Designing an antibody Fv against the flagellar secretion chaperone FliS

How does an antibody grip a helical surface crowded with charge? On this face of bacterial FliS, aspartates, glutamates, arginines and lysine lie among nonpolar side chains. Covering nonpolar surface is generally favorable, but burying a charge strips away its water, a cost that a well-placed partner must repay.

The target sequence: MSDLYSGNAIQERYLETSVETAHPVQLIVMLYDGAVRFLQQGIEAIEARRIDDQNRCLVKTQNILAELMSSLNFEAGGEIAANLLKLYTYMYESLVQANLEDDADSAKKVLTMLDDLRDGWRQIAEQYGAEAARPQVREVSLHG

The starting Fv: VH: QVQLQESGPGLVKPSETLSLTCTVSGFSIILYWLHWVRQAPGKGLEWLGVIDTWGDTDYNTPFTSRLTISVDTSKNQFSLKLSSVTAADTAVYYCARDNYNSPAHWGQGTLVTVSS VL: EIVLTQSPDFQSVTPKEKVTITCRASQSVLKYLHWYQQKPDQSPKLLIKHASTLQSGIPSRFSGSGSGTDFTLTINSLEAEDAATYYCQQSLSDLHTFGQGTKLEIK

In silico complex, binder last:
Amino acid sequence: MSDLYSGNAIQERYLETSVETAHPVQLIVMLYDGAVRFLQQGIEAIEARRIDDQNRCLVKTQNILAELMSSLNFEAGGEIAANLLKLYTYMYESLVQANLEDDADSAKKVLTMLDDLRDGWRQIAEQYGAEAARPQVREVSLHG
Amino acid sequence: QVQLQESGPGLVKPSETLSLTCTVSGFSIILYWLHWVRQAPGKGLEWLGVIDTWGDTDYNTPFTSRLTISVDTSKNQFSLKLSSVTAADTAVYYCARDNYNSPAHWGQGTLVTVSS
Amino acid sequence: EIVLTQSPDFQSVTPKEKVTITCRASQSVLKYLHWYQQKPDQSPKLLIKHASTLQSGIPSRFSGSGSGTDFTLTINSLEAEDAATYYCQQSLSDLHTFGQGTKLEIK
């Protein structure tokens, strides 16, 4: 599963449809940043056996994944949006299991996937969205 | 062509605030993590801190009370302020943009000497 | 805090020999371990990211290996321009850390 998500093919195809997502591409990059940081904090909490922090951070990561899923534009994105939904769903479910089993290694694998996808979105933002007006940041609720 | 350039006073008096600016070009400053790293003469690299795309910062533990990193997107700049400096803060200071959260594209560095 | 310990601190080496530098992390960093080269009076230069991915423009005599806690930078057939200080750095934690450095000199 993780080898199929190297990010190259999916990132390139989604690059071609980025301007048709529900969120400006800069906001997508910011959401990924939030997910990466909460997941890093969650991994640290798992290894330190801080269960309350572990649950809080992993759930916040899941909430960001849910926001990314809900913002997919299937009409414009077609197969690419469907593939991203599968990836986000896999990551979401992996974090649910990592939280239940206190499994830092599974959480770290999700971190790698998020990092690779974020790099792809940064390339989109530099190529197509960097010249756009600064995106209006909707109040994206991270209050889980 | 990603470029970063540090600027600021090369000499700072003890107890004052060291203030540096990094001016960037070739990338959108709001999309990346931005780092400050320093190197005392003859010593190794010391990570000072980072600011992310949300404007949230992480500072290395010894600096949490003295360090402020900030971004001015309208000027394509980010800044470092280190208060209450001593001779131990004499170093070459580098700014950097991340690749996978790690400093990857570095400025040339600027020497700051803390001396009376 | 994740502490990175490099070995050796200093090594004087003969050209064309193989050089191995190690980095040990106090806890697992997966593959979030990176290697930098810093020549005198220059900025650090990223050589290898994610333990083993050689960066563009870096000679193929450089390679990296390892995962988790034990990492190795290898220089096959050392050249004179490889005289430098080498650092490992981890980015798994929010609090990034560098190793203490390994200085290579040419005999």
């Amino acid at each position: 599963m993780s080898d199929l998500y190297s990010g190259n093919a999916i990132q390139e195809r989604y690059l071609e449809t980025s301007v048709e997502t529900a969120h400006p591409v800069q906001l997508i990059v910011m959401l990924y940043d939030g997910a990466v940081r909460f997941l890093q904090q969650g991994i640290e909490a798992i290894e330190a056996r801080r269960i309350d922090d572990q649950n809080r951070c992993l759930v916040k990561t899941q909430n960001i994944l849910a926001e990314l899923m809900s913002s997919l534009n299937f009409e414009a994105g077609g197969e690419i949006a469907a593939n991203l939904l599968k990836l986000y769903t896999y990551m979401y479910e992996s974090l649910v299991q990592a939280n239940l089993e206190d499994d830092a290694d599974s959480a770290k694998k999700v971190l790698t996937m998020l990092d690779d996808l974020r790099d792809g979105w940064r390339q989109i933002a530099e190529q197509y969205g960097a010249e756009a007006a600064r995106p209006q940041v909707r109040e994206v609720s991270l209050h889980g | 062509q990603v470029q970063l350039q540090e600027s600021g006073p090369g000499l700072v008096k003890p107890s004052e605030t060291l203030s540096l600016t990094c001016t960037v070009s070739g990338f959108s400053i709001i999309l990346y993590w931005l780092h400050w790293v320093r190197q005392a003469p003859g010593k190794g690299l010391e990570w000072l801190g980072v600011i992310d795309t949300w404007g949230d910062t992480d500072y290395n533990t010894p600096f949490t009370s003295r360090l402020t990193i900030s971004v001015d997107t309208s000027k394509n700049q980010f800044s470092l302020k280190l208060s209450s400096v001593t001779a131990a803060d004499t170093a070459v200071y580098y700014c950097a943009r991340d690749n996978y959260n790690s400093p990857a594209h570095w400025g040339q560095g600027t020497l700051v000497t803390v001396s009376s | 805090e994740i502490v990175l310990t490099q070995s050796p601190d200093f090594q004087s080496v003969t050209p064309k020999e193989k050089v191995t530098i190690t980095c040990r992390a106090s806890q697992s960093v997966l593959k979030y371990l990176h290697w930098y080269q810093q020549k005198p009076d220059q900025s650090p230069k990223l050589l290898i990211k994610h333990a083993s991915t050689l960066q563009s423009g870096i000679p193929s005599r450089f390679s990296g290996s390892g995962s988790g806690t034990d990492f190795t930078l290898t220089i096959n057939s050392l050249e004179a321009e490889d005289a430098a200080t080498y650092y490992c750095q981890q980015s798994l934690s929010d609090l990034h850390t560098f190793g203490q450095g390994t200085k290579l000199e040419i005999k």

Every structure and outcome here comes from computational prediction, and none from a binding experiment. Binder residues carry H: or L: for the heavy or light chain, target residues have no prefix, and numbering runs sequentially along each chain.

At the start, H:Leu31 rests on Gln26, Val29, Ala125 and Glu126. H:Trp33 hydrogen-bonds to Asp33, while H:Asp52 and H:Asp58 form salt bridges with Arg37. CDR-H3 and CDR-L1 meet the stretch from Lys108 to Arg122. Each step modifies the reference, the best design so far, and is compared with it.

1. With H:Thr53Met and H:Tyr100His, predicted affinity falls sharply. In the reference, H:Thr53 hydrogen-bonds to Asp33, and H:Tyr100 lies across Asp115, Asp116 and Asp119, hydrogen-bonding to Asp116. Both changes remove a hydroxyl beside a carboxylate, but the variant cannot be placed reliably on the target, so the cause stays uncertain.

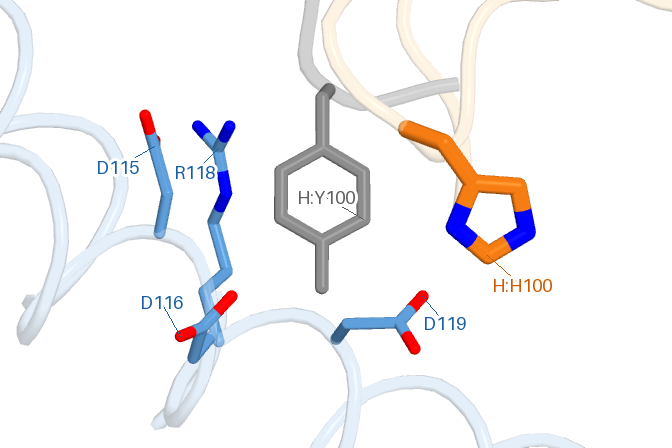
H:Tyr100His near Asp115, Asp116 and Asp119, with the variant laid onto the reference pose, the old side chain gray, the new one orange and target residues blue. Only one of the repeated predictions is pictured each time, with dashes for its possible hydrogen bonds; the text counts only contacts that most of the models share.

2. H:Ser28Asn and L:Tyr32Phe greatly reduce predicted binding. Beforehand, the H:Ser28 backbone bonds to Glu126, while L:Tyr32 touches Leu111 and hydrogen-bonds to Asp115. Phenylalanine lacks the hydroxyl for that bond, but without a trustworthy model of the new complex, neither change can be blamed.

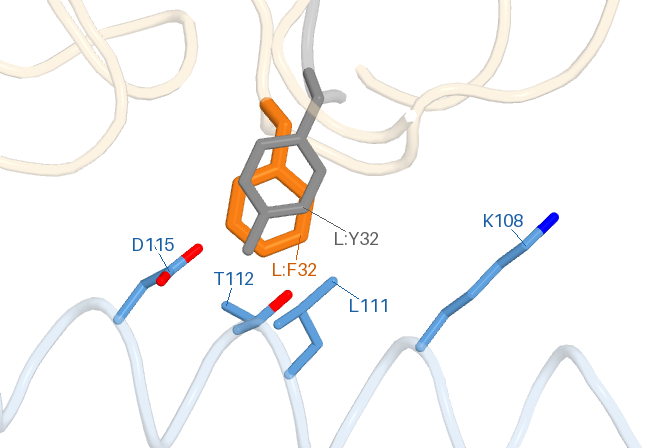
L:Tyr32Phe beside Lys108, Leu111, Thr112 and Asp115.

3. Pairing L:Val29Ile with L:Tyr32Phe improves predicted binding, and this design becomes the reference. The ring gives up its bond to Asp115 and lies against Leu111 and Thr112, while L:Ser28 and L:Leu92 gain contact with Lys108. Neither side chain at L:29 steadily touches the target, so any contribution is probably through loop shape. The tyrosine hydroxyl appears dispensable in this setting.

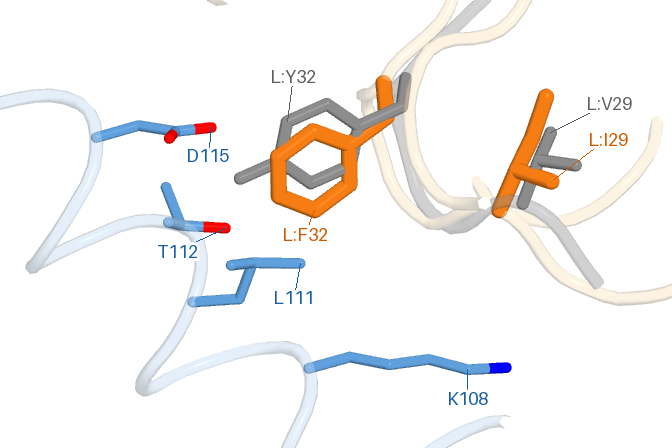
L:Tyr32Phe and L:Val29Ile with Lys108, Leu111, Thr112 and Asp115.

4. The variant with H:Trp54Tyr, H:Asp58Arg and L:Leu92Gly is predicted to bind much more weakly. In the reference, H:Trp54 covers Met1, Leu4 and Met30, H:Asp58 pairs with Arg37, and L:Leu92 leans on Lys108. No dependable new pose emerges. Placing a positive charge by Arg37 is a plausible cause, as is the loss of nonpolar surface.

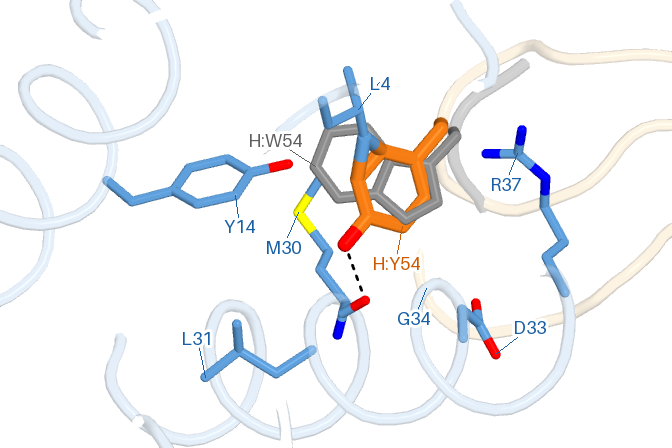
H:Trp54Tyr among Leu4, Tyr14, Met30 and Arg37.

5. Predicted affinity falls with H:Ile30Gln and H:Trp54Leu. Glutamine only grazes Gln26, against which isoleucine sits snugly. Leucine keeps contact with Met30 but loses Met1, Leu4 and the indole's hydrogen bond to the Met30 backbone. The L:Ser28 bond to Lys108 also disappears, so several small losses may add up.

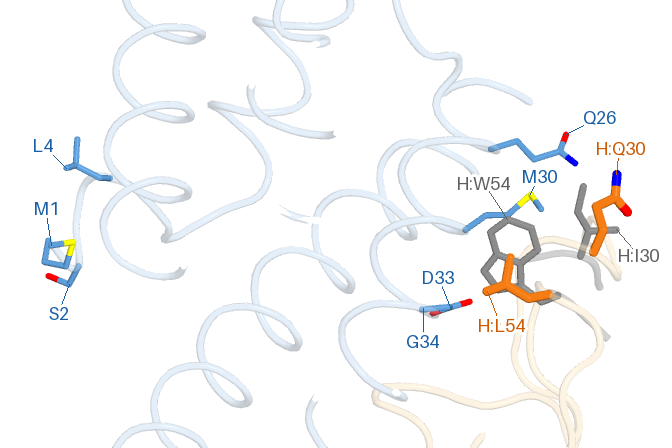
H:Trp54Leu and H:Ile30Gln with Met1, Leu4, Gln26 and Met30.

6. After H:Ser28Lys, H:Trp33Lys, H:Tyr100Thr and L:Phe32His, predicted binding is greatly reduced. The changes disturb residues that meet Glu126, Asp33, Asp116 and Leu111, respectively, and the variant's position is unresolved. Swapping the flat ring of H:Trp33 for a cation beside Arg37 looks costly, although this step cannot isolate it.

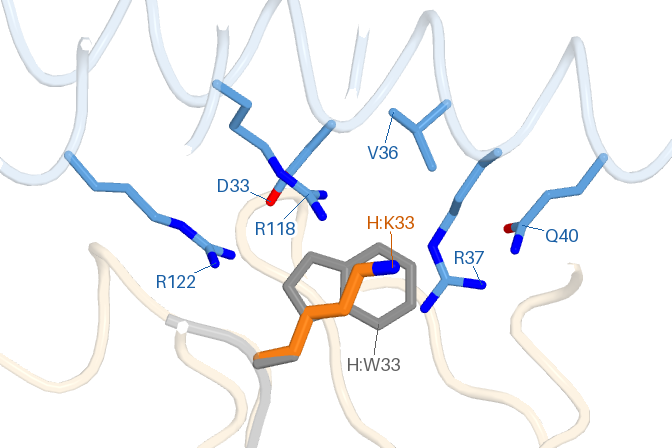
H:Trp33Lys near Asp33, Val36, Arg37 and Arg118, with the variant laid onto the reference pose.

7. H:Ser28Asn, H:Tyr100Thr and H:Asn101Leu raise predicted affinity, and all are carried forward. H:Leu101 trades a hydrogen bond to Arg118 for packing against Val36 and Asp115, threonine keeps contact with Asp119, and H:Asn28 preserves the backbone bond to Glu126. Covering Val36 may outweigh the lost polar contacts, which include the H:Asp98 salt bridge to Arg122. Both changes from step 2 are now in the reference, so a poor combination need not condemn its parts.

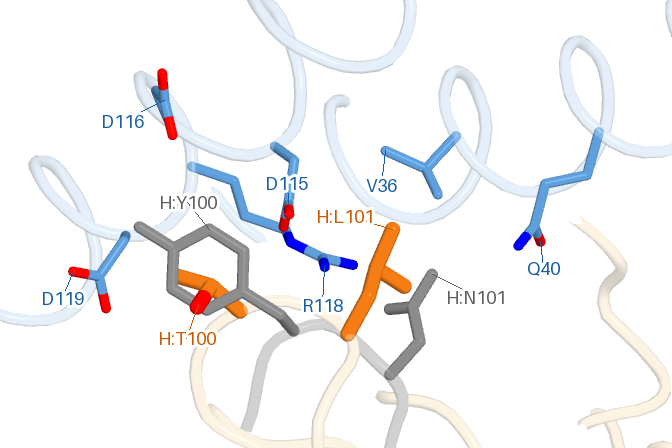
H:Tyr100Thr and H:Asn101Leu with Val36, Asp115, Arg118 and Asp119.

8. With H:Thr57Trp, H:Thr100Leu and L:Phe32Leu, predicted affinity falls steeply. In the reference, H:Thr57 just brushes Arg37, H:Thr100 meets Asp119, and L:Phe32 covers Leu111 and Thr112. Added bulk, a greasy side chain among aspartates or the missing ring could each hurt, but the new pose is too uncertain to tell.

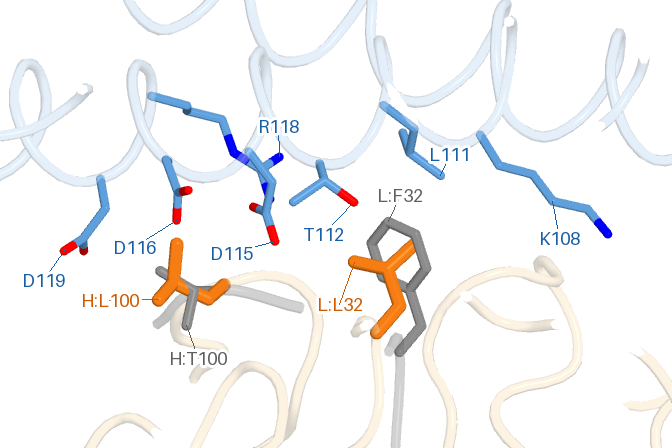
H:Thr100Leu and L:Phe32Leu with Leu111, Thr112, Asp115 and Asp119.

9. H:Asn28Leu and L:Ser28Ile give a design predicted to bind far more weakly. Their backbone bonds, to Glu126 and Lys108 respectively, survive, and leucine even adds packing against Glu126. The contacts do not explain the loss.

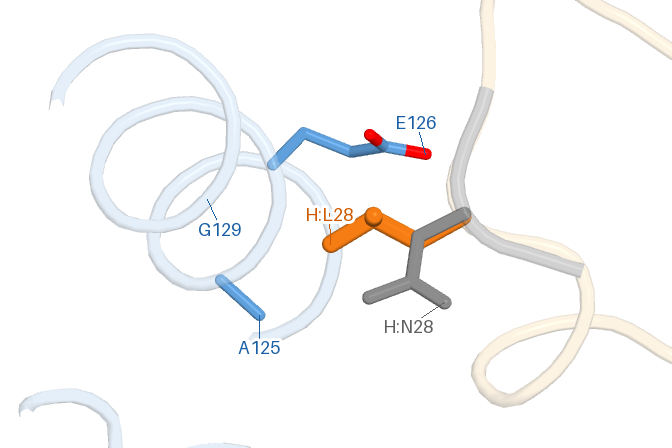
H:Asn28Leu near Ala125, Glu126 and Gly129, with the old binder laid onto the new pose.

10. H:Ile30Ser and L:Asp94Thr improve predicted binding and enter the reference. Serine replaces packing against Gln26 with a hydrogen bond, a natural match for an amide. Threonine settles against Gln40, which aspartate hardly reaches. Either change could supply the gain.

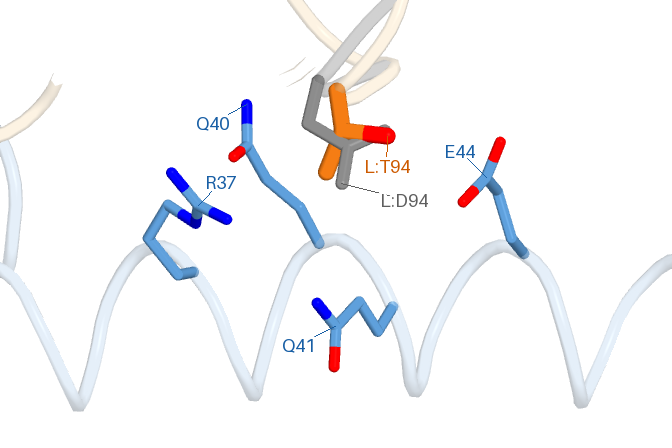
L:Asp94Thr beside Arg37, Gln40, Gln41 and Glu44.

11. Combining H:Thr53Gly, H:Asp56Ile, L:Leu30Gly and L:Lys31Thr yields a design predicted to bind more tightly, which becomes the reference. H:Ile56 keeps the backbone bond to Arg37 and adds packing against Ile10 and Arg37. H:Gly53 lets go of Asp33, L:Gly30 nearly leaves Lys108, and L:Thr31 only skims Thr112. Meanwhile, H:Leu101 gains Leu111 and a backbone bond to Asp115, and L:Phe32 reaches Lys108. Smaller side chains may let neighboring residues settle closer.

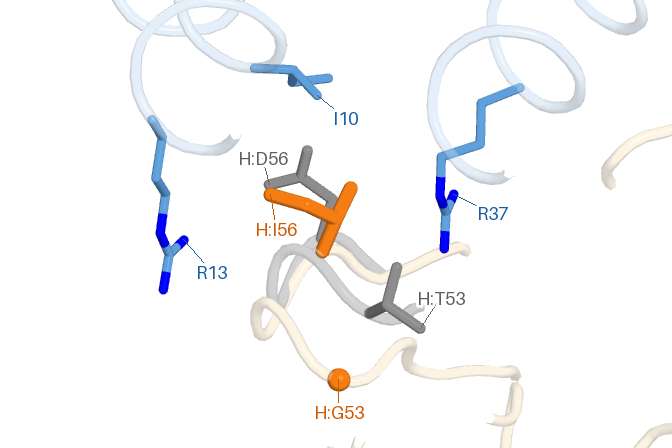
H:Asp56Ile and H:Thr53Gly near Ile10, Arg13 and Arg37, with the old binder laid onto the new pose.

12. H:Trp54Ile, H:Ile56Asp, H:Thr100His and L:Gln55Glu leave predicted binding essentially unchanged, so the reference stands. H:Ile54 retains Met30 but loses Tyr14 and Arg13, and H:Asp56 scarcely meets Arg37. The hydrogen bonds from H:Ser30 and H:Leu101 also go. Histidine, however, hydrogen-bonds to Asp115 and Asp119, perhaps offsetting these losses. L:Glu55 makes no steady contact.

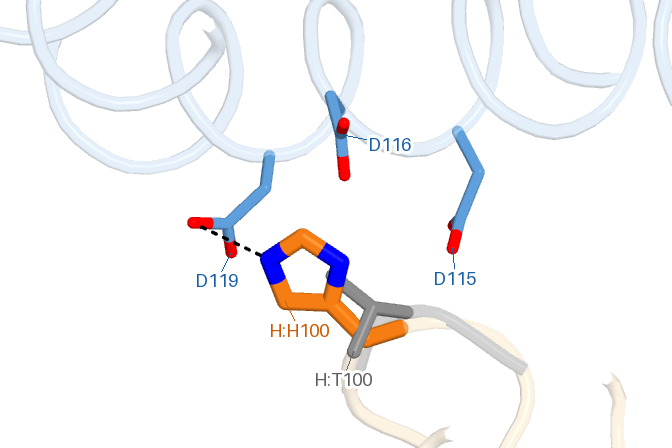
H:Thr100His beside Asp115, Asp116 and Asp119.

13. With H:Tyr32Lys and H:Leu101Asn, predicted binding is strongly reduced. Tyrosine lies against Arg122 and bonds to Glu126, whereas lysine loses that bond and brings a like charge close to Arg122. Asparagine regains Arg118 but abandons Val36, Leu111 and Asp115. Repulsion and lost packing probably both matter, and the returning H:Asp98 salt bridge does not compensate.

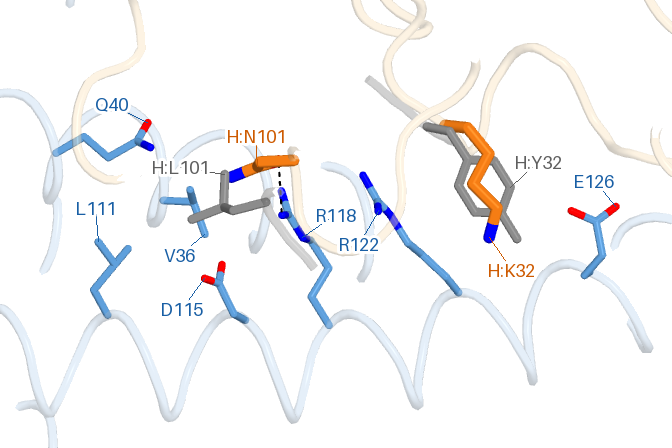
H:Leu101Asn and H:Tyr32Lys with Val36, Leu111, Arg118, Arg122 and Glu126.

14. H:Phe27Trp, H:Tyr32Trp and L:Phe32Asn lower predicted affinity. The tryptophans reproduce the earlier contacts, with H:Trp27 grazing Glu126 and H:Trp32 holding Arg122 and Glu126. L:Asn32 exchanges packing across Lys108, Leu111 and Thr112 for a hydrogen bond to Thr112. Losing that ring is the likeliest cause, despite new salt bridges from H:Asp98 to Arg118 and Arg122.

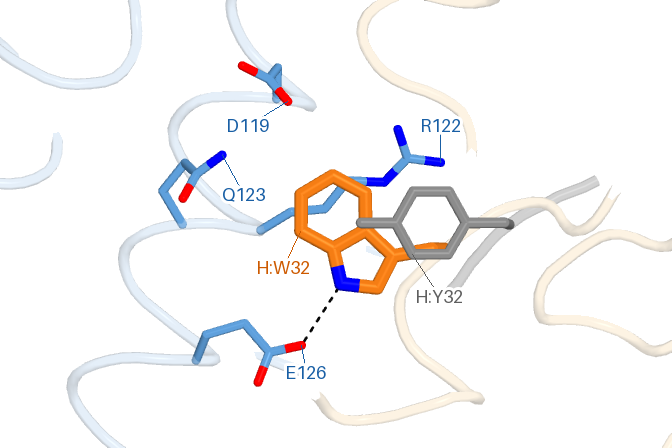
H:Tyr32Trp beside Asp119, Arg122, Gln123 and Glu126.

The best design overall is the one from step 11, which accumulates the changes of steps 3, 7, 10 and 11. Its interface is modelled with confidence, and it is predicted to bind far more tightly than the starting Fv.

Its sequence: VH: QVQLQESGPGLVKPSETLSLTCTVSGFNISLYWLHWVRQAPGKGLEWLGVIDGWGITDYNTPFTSRLTISVDTSKNQFSLKLSSVTAADTAVYYCARDNTLSPAHWGQGTLVTVSS VL: EIVLTQSPDFQSVTPKEKVTITCRASQSIGTFLHWYQQKPDQSPKLLIKHASTLQSGIPSRFSGSGSGTDFTLTINSLEAEDAATYYCQQSLSTLHTFGQGTKLEIK

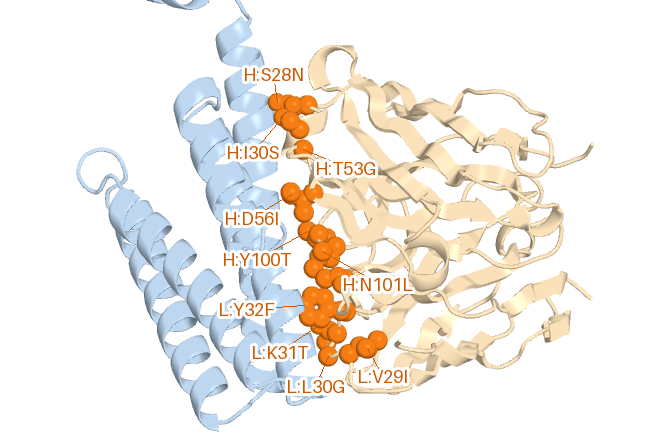
The whole final complex, with FliS pale blue, the Fv pale orange and side chains that differ from the start as orange spheres.

Against this target, the predictions favor covering the nonpolar patches between the charges: leucine at H:101 over Val36 and Leu111, phenylalanine at L:32 over Leu111 and Thr112, and H:Leu31 over Val29 and Ala125. H:Trp54 and H:Ile56 extend this cover to Met30, Tyr14 and Ile10, although a variant with histidine at H:100 fares about as well without them. Around the charges, the favored designs keep aromatic rings at H:32 and H:33 against arginines, and aspartates at H:52 and H:58 facing Arg37. Small polar side chains suit H:30, H:100 and L:94.

The predictions disfavor variants that put positive charge beside Arg37 or Arg122, replace the L:32 phenylalanine with histidine, leucine or asparagine, or make both H:28 and L:28 hydrophobic. Extra salt bridges do not appear to repay lost packing. Because the changes always come in groups, each preference is an inference, and it is best tested one position at a time.